# Substitutions in a minibinder against pathogenesis-related protein 1

The target was pathogenesis-related protein 1, a defence-associated protein of flowering plants. The binding site comprised a helical surface, an exposed strand edge and the neighbouring loops.

Target sequence: MDSARMRGCYGAIIVSLLLISTTQAANYLSLINQFLAPQNAARVAIRMRPLVWDSRLARYAQWYANQRRKDCALRHSNGPYGENIFWGSGNGWTPSQAAVAWVAERKWYNYWSNSCAGGEECGHYTQVVWGRTRRVGCARVVCDGGRGVFMTCNYDPPGNYIGERPY

The starting design was a 66-residue minibinder that laid two helices against the target and paired a short strand with its strand edge.

Starting sequence: MKRKYRRYSEEELAMLELIERMLEYYREEARRNGDPLAEAYVYEFEEMKRRIEEEGLKFRASSSRR

Computed backbone of the complex, before any changes:
């Protein structure tokens, strides 16, 4: 077996697949899947039912994100849903990266005491894994004037009731 | 090229650790099933890892409470 020739063929195939995968990733990775995959991975990791995308929540999220386009302010909508928001500089932040940033707080969350390590934030993670939350809808906008990217996810039923455990 | 020499903050380390766990999961899914979606996620998380390693965290987030 010619190992060097096999490696050369695999190398060209891998490079072609990476290029095709990058292009098809934009086509296959809808914004829906990009928002959901890290969040549902976090829920599955604790044996919790995945969130289901809800178009009504997504329309609410899109409406609110559009309002933030002019200032890109990290400000909550104060609506009837749970809400995680994200701002990032530049125009390259993706929904999956925002979701990973939210879920990463799990490292600091102490399940037994239902508390967050001192000085840290855990509320994005706890909303993502809130047991009674069933539906989610999200949106992303690139803000005016190079102010960054704003993203929001809305959750129903809402979570993060003070004093309650997410699970 | 020189991504591995920068010191990382605790937030960066937490993010990188989570990304590695996500990569382990999706790499296995891609290998097991040949799923193009899993391969795309591997690419996205590798790019996010690279961005954090080279540029740090340039984002903010907030979550509502009730």
């Amino acid at each position: 077996m010619d190992s060097a020739r096999m490696r050369g063929c695999y190398g060209a195939i891998i490079v072609s697949l990476l290029l095709i995968s990058t292009t098809q990733a934009a086509n296959y990775l809808s914004l829906i899947n990009q928002f959901l995959a890290p969040q549902n991975a976090a829920r599955v990791a604790i044996r919790m039912r995945p969130l289901v995308w809800d178009s009504r929540l997504a329309r609410y999220a899109q409406w609110y994100a559009n309002q933030r386009r002019k200032d890109c302010a990290l400000r909550h909508s104060n609506g009837p849903y749970g809400e995680n928001i994200f701002w990032g500089s530049g125009n390259g932040w993706t929904p999956s990266q925002a979701a990973v940033a939210w879920v990463a707080e799990r490292k600091w969350y102490n399940y037994w005491s239902n508390s967050c390590a001192g000085g840290e934030e855990c509320g994005h993670y706890t909303q993502v894994v809130w047991g009674r939350t069933r539906r989610v809808g999200c949106a992303r906008v690139v803000c005016d004037g190079g102010r960054g990217v704003f993203m929001t996810c809305n959750y129903d039923p809402p979570g993060n009731y003070i004093g309650e455990r997410p699970y | 090229m020189k991504r591995k020499y920068r010191r990382y903050s605790e937030e960066e380390l937490a993010m990188l650790e989570l990304i590695e766990r996500m990569l382990e999961y999706y790499r296995e899914e891609a290998r097991r099933n040949g799923d193009p979606l899993a391969e795309a996620y591997v690419y996205e998380f590798e790019e996010m890892k690279r961005r954090i390693e080279e540029e740090g965290l340039k984002f903010r987030a907030s979550s509502s409470r009730r």

All structures and outcomes described here were computed, not measured, by predicting each complex and assessing its interface. Each candidate was built on and compared with the reference, meaning the best design up to that point. Substitutions always refer to the binder.

## F45N

F45, in the binder's second helix, rested against target P38 and V100. The predicted outcome of F45N was a loss of binding. The variant could not be placed reliably on the target, but a small polar amide was probably a poor partner for this nonpolar patch.

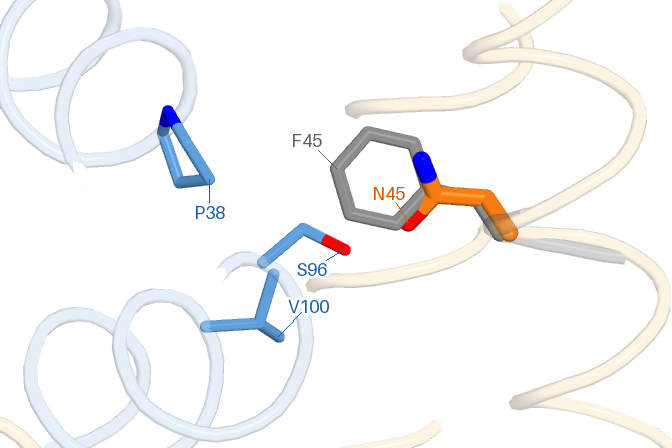
F45N laid onto the earlier pose near target P38, S96 and V100, with the old side chain gray, the new one orange and target residues blue. Dashes in these pictures mark polar contacts in a single prediction; the text goes by what most predictions agree on, which may be fewer bonds.

## Y43R/K58E

Y43, in the second helix, had no stable target contact, while loop residue K58 formed a backbone hydrogen bond with target S89. Y43R/K58E had essentially no effect on modelled binding and was not retained. E58 preserved that bond, which needs no particular side chain, and touched target W87, while contacts with target A37 and P38 were lost elsewhere.

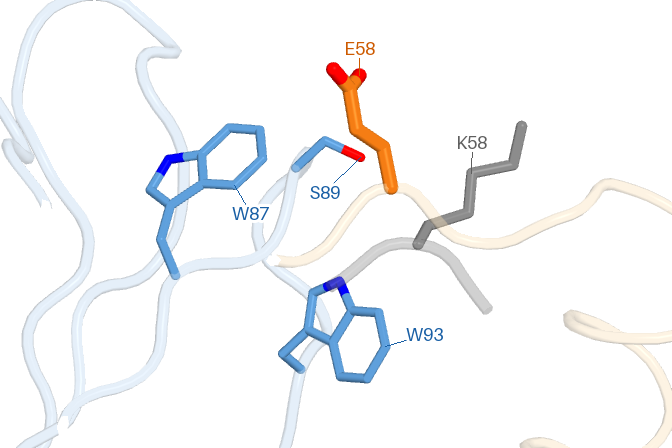
K58E beside target W87, S89 and W93.

## K58G/R60L

K58 bonded to target S89, and R60, in the binder's strand, lay against target W87 and paired with its backbone. With K58G/R60L, the binder was predicted to bind less readily. No dependable pose emerged; glycine may have loosened the approach to the strand, or leucine may have covered the tryptophan less well.

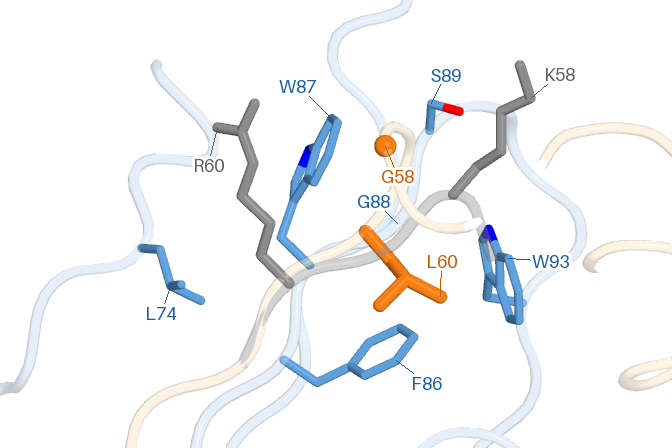
K58G/R60L near target F86, W87, S89 and W93.

## Y41T/F59S

Y41, in the second helix, contacted target N33 and A37, and strand residue F59 sat among target F86, W93 and A101. The Y41T/F59S complex was expected to hold less tightly than the reference. Its geometry was uncertain, and removal of either aromatic ring could have been responsible.

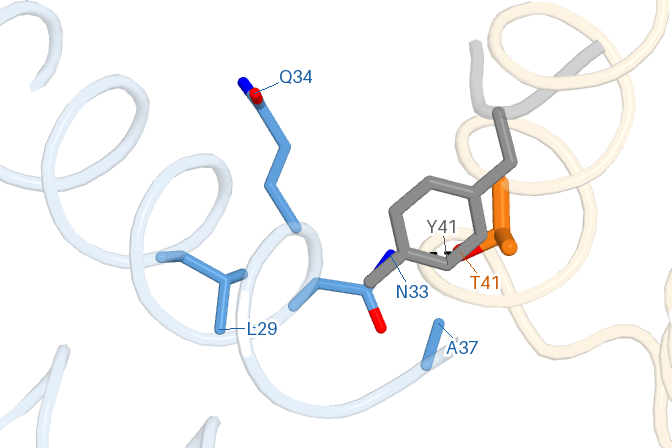
Y41T near target L29, N33, Q34 and A37.

## M48E

M48 extended from the second helix to target Q97 and V100. Given M48E, the model anticipated diminished binding. New contacts could not be assigned, although placing a carboxylate in a partly nonpolar interface would plausibly carry a desolvation cost.

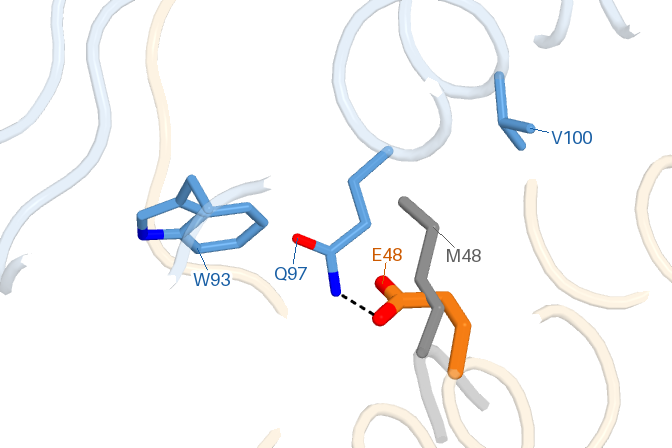
M48E beside target W93, Q97 and V100.

## Y43Q/F59V

This candidate altered the noncontacting Y43 and the F59 ring that met target F86, W93 and A101. The modelled interface after Y43Q/F59V was plausibly less stable. The pose was unresolved, but valine, although hydrophobic, may have been too short to reach these partners.

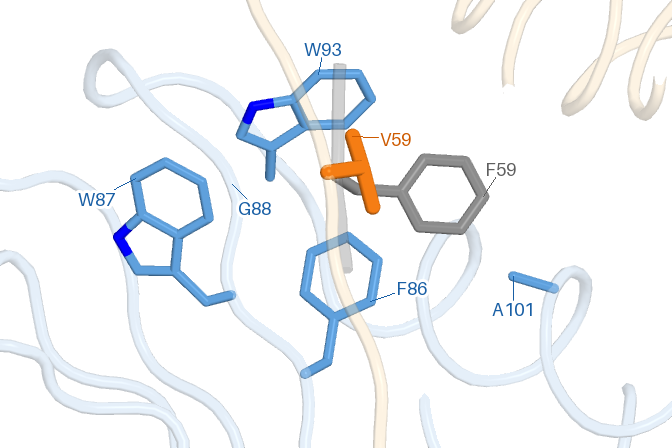
F59V among target F86, W93 and A101.

## F59Y/R60K

These conservative strand substitutions affected the contacts of F59 with target F86, W93 and A101, and of R60 with target W87. The computed outcome was no real change in binding, and the reference stood. Tolerance of tyrosine suggested that an aromatic ring suited position 59, though no reliable structure was available to support this.

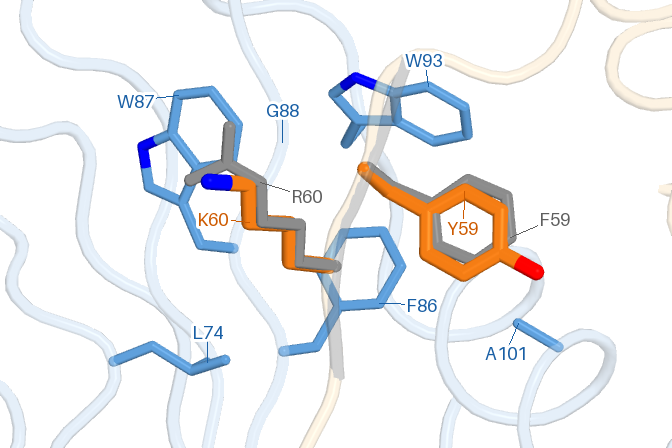
F59Y/R60K near target F86, W87, W93 and A101.

## A40E/F59P

A40, in the second helix, lacked a persistent partner, whereas F59 adjoined the target's aromatic F86 and W93. A40E/F59P was predicted to be unfavorable. The binder's placement was unclear, but proline lacks both an aromatic ring and a backbone amide hydrogen, and may have distorted the strand.

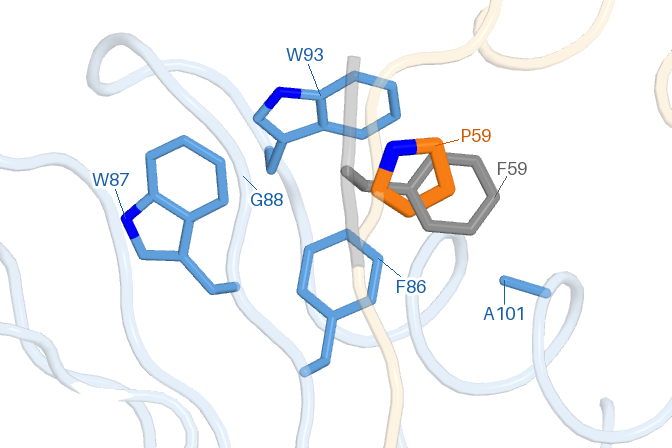
F59P among target F86, W93 and A101.

## F45R/S64R

F45 touched target P38 and V100; S64, in the binder's tail, touched target H76 and hydrogen-bonded to target E83 and N160. Carrying F45R/S64R, the binder was expected to engage less readily. No trustworthy pose was obtained. Charge on the nonpolar patch or crowding at the tail could each explain the loss.

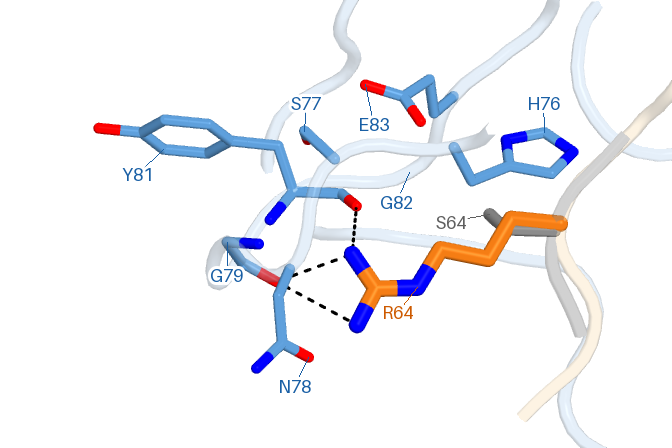
S64R near target H76, Y81 and E83.

## L57V/K58E

In the loop before the strand, L57 made no lasting target contact and K58 bonded to the backbone of target S89. The L57V/K58E complex was predicted to bind far more tightly, and this candidate became the reference.

V57 now nestled against target S89 and W93, while E58 lay on target W87 and hydrogen-bonded through its backbone to target S89 and W93. The pose shifted: the first helix gave up some contacts and gained others, including a salt bridge from R21 to target E120. The earlier neutral result with K58E hinted that the compact, branched valine helped seat the loop, but neither substitution was tested alone.

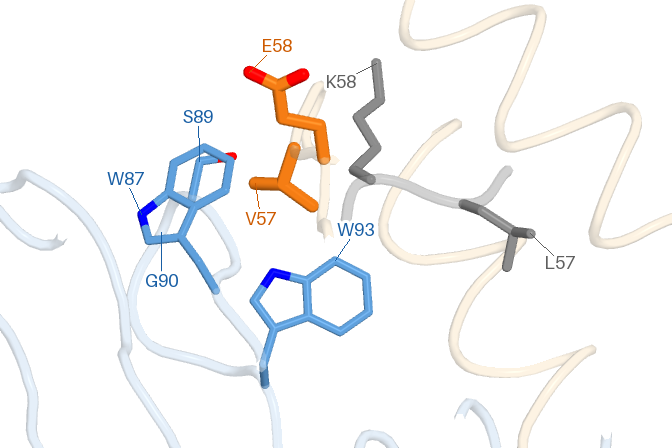
L57V/K58E beside target W87, S89, G90 and W93.

## Y25D/S62W

In the new reference, first-helix Y25 leaned on target K107. Strand residue S62 fitted among target L74, H76 and I85, hydrogen-bonding to the histidine. Given Y25D/S62W, predicted binding was greatly diminished. D25 lost the lysine contact despite its complementary charge, and W62 kept the backbone pairing but lost the bond to target H76. Either loss, or the bulk of tryptophan, may have contributed.

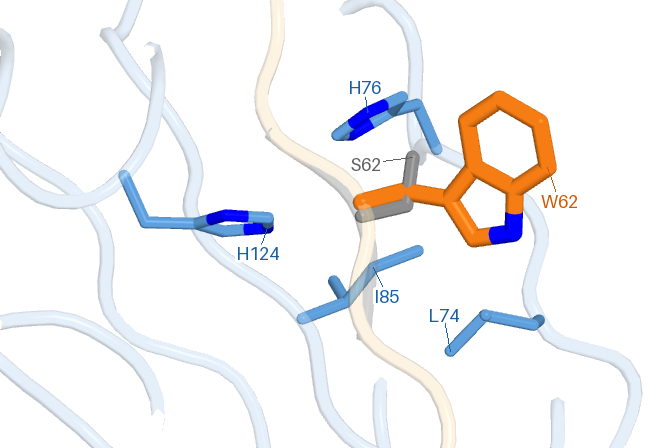
S62W among target L74, H76, I85 and H124.

## R51M

R51, in the second helix, contacted target G92 and W93 and hydrogen-bonded to the glycine backbone. The computed interface after R51M was plausibly more stable, and the substitution was carried forward. M51 lay against target W93 without that bond, while binder I52 drew away from the ring. A flexible, uncharged side chain probably suited the tryptophan surface better.

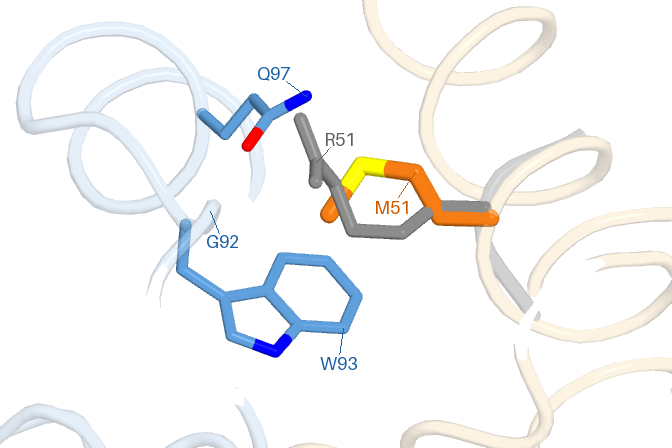
R51M beside target G92, W93 and Q97.

## M48I/R65S

M48 now rested on target W93 and Q97, while tail residue R65 only grazed target N160. The predicted outcome of M48I/R65S was a large loss of binding. Without a credible pose the cause remained open, though branched isoleucine may not have matched the reach of methionine.

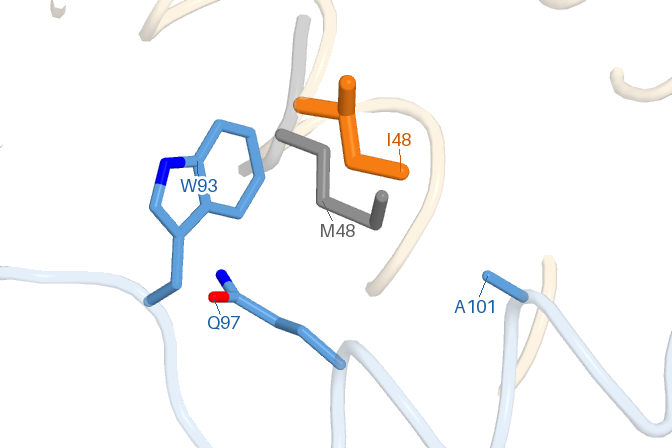
M48I laid onto the earlier pose near target W93, Q97 and A101.

## Y26V/V57Y

Y26, in the first helix, covered target A104 and K107 and hydrogen-bonded to their backbones; V57 contacted target S89 and W93. Y26V/V57Y was modelled as strongly unfavorable. V26 no longer engaged the target, and Y57 retained only target W93. The missing tyrosine hydrogen bonds and an oversized loop residue were both plausible causes.

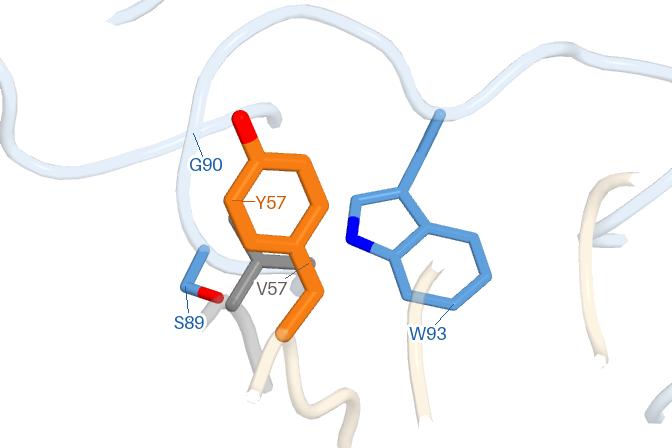
V57Y beside target S89, G90 and W93.

## M48T

Here M48, the second-helix partner of target W93 and Q97, was replaced alone. With M48T, the binder was predicted to bind far less readily. T48 still touched target W93 and gained a hydrogen bond to target Q97, so its contacts did not explain the decline. As the glutamate and isoleucine candidates also suggested, this position appeared to need a long, unbranched, nonpolar side chain.

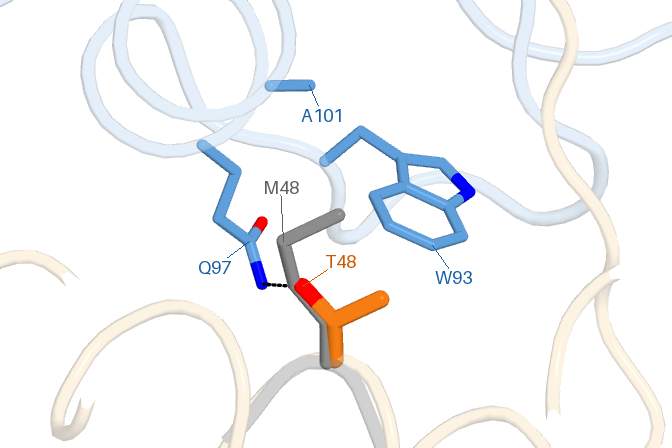
M48T near target W93, Q97 and A101.

## E44I/I52V

In the second helix, E44 hydrogen-bonded to target S96 and touched target V100, while I52 only brushed target W93. The E44I/I52V complex was predicted to bind more tightly, and both substitutions were kept. I44 lay across target Q97 and V100, and V52 remained peripheral. Binder E47 gained a hydrogen bond to target Q97, and F59 gained contact with target A101. Better nonpolar coverage by I44 was a likely contributor, although its effect was not isolated.

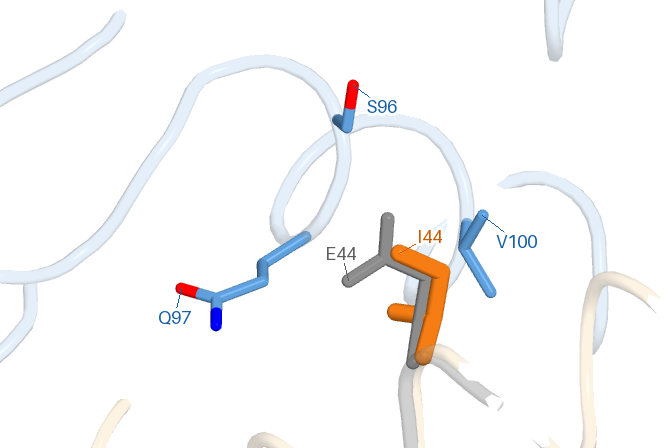
E44I beside target S96, Q97 and V100.

## The E44I/R51M/I52V/L57V/K58E design

The best design overall combined these five substitutions. It was predicted to bind far better than the starting design, with a confidently modelled interface.

Final sequence: MKRKYRRYSEEELAMLELIERMLEYYREEARRNGDPLAEAYVYIFEEMKRMVEEEGVEFRASSSRR

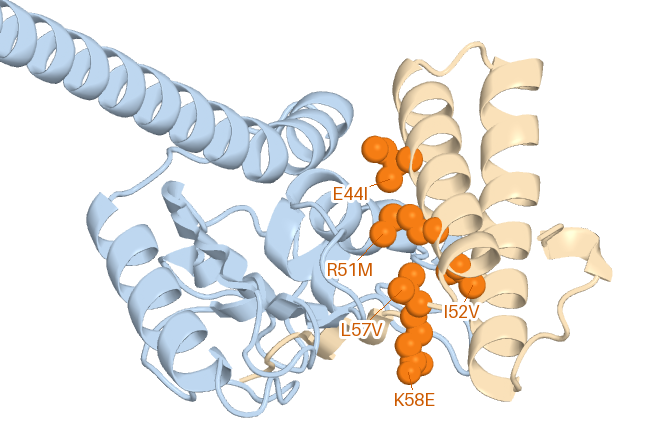
The final complex, with the target pale blue, the binder pale orange and side chains that differ from the start as orange spheres.

The predictions favored a binder whose residues 58 to 64 paired with the backbone of target E83, I85, W87 and S89, with an aromatic ring at position 59 and small serines at 62 and 64. Around target W93, they favored valine at 57 and methionines at 48 and 51. On the target's helical face, they preferred nonpolar residues at 44 and 45 against target V100, and tyrosines at 25 and 26 near target K107.

Only positions 45, 48 and 51 were tested singly, so the other preferences remain more tentative. Within that limit, the predictions argued against polar residues at 45, charged or branched residues at 48, nonaromatic residues at 59, and bulky side chains at 57, 62 or 64.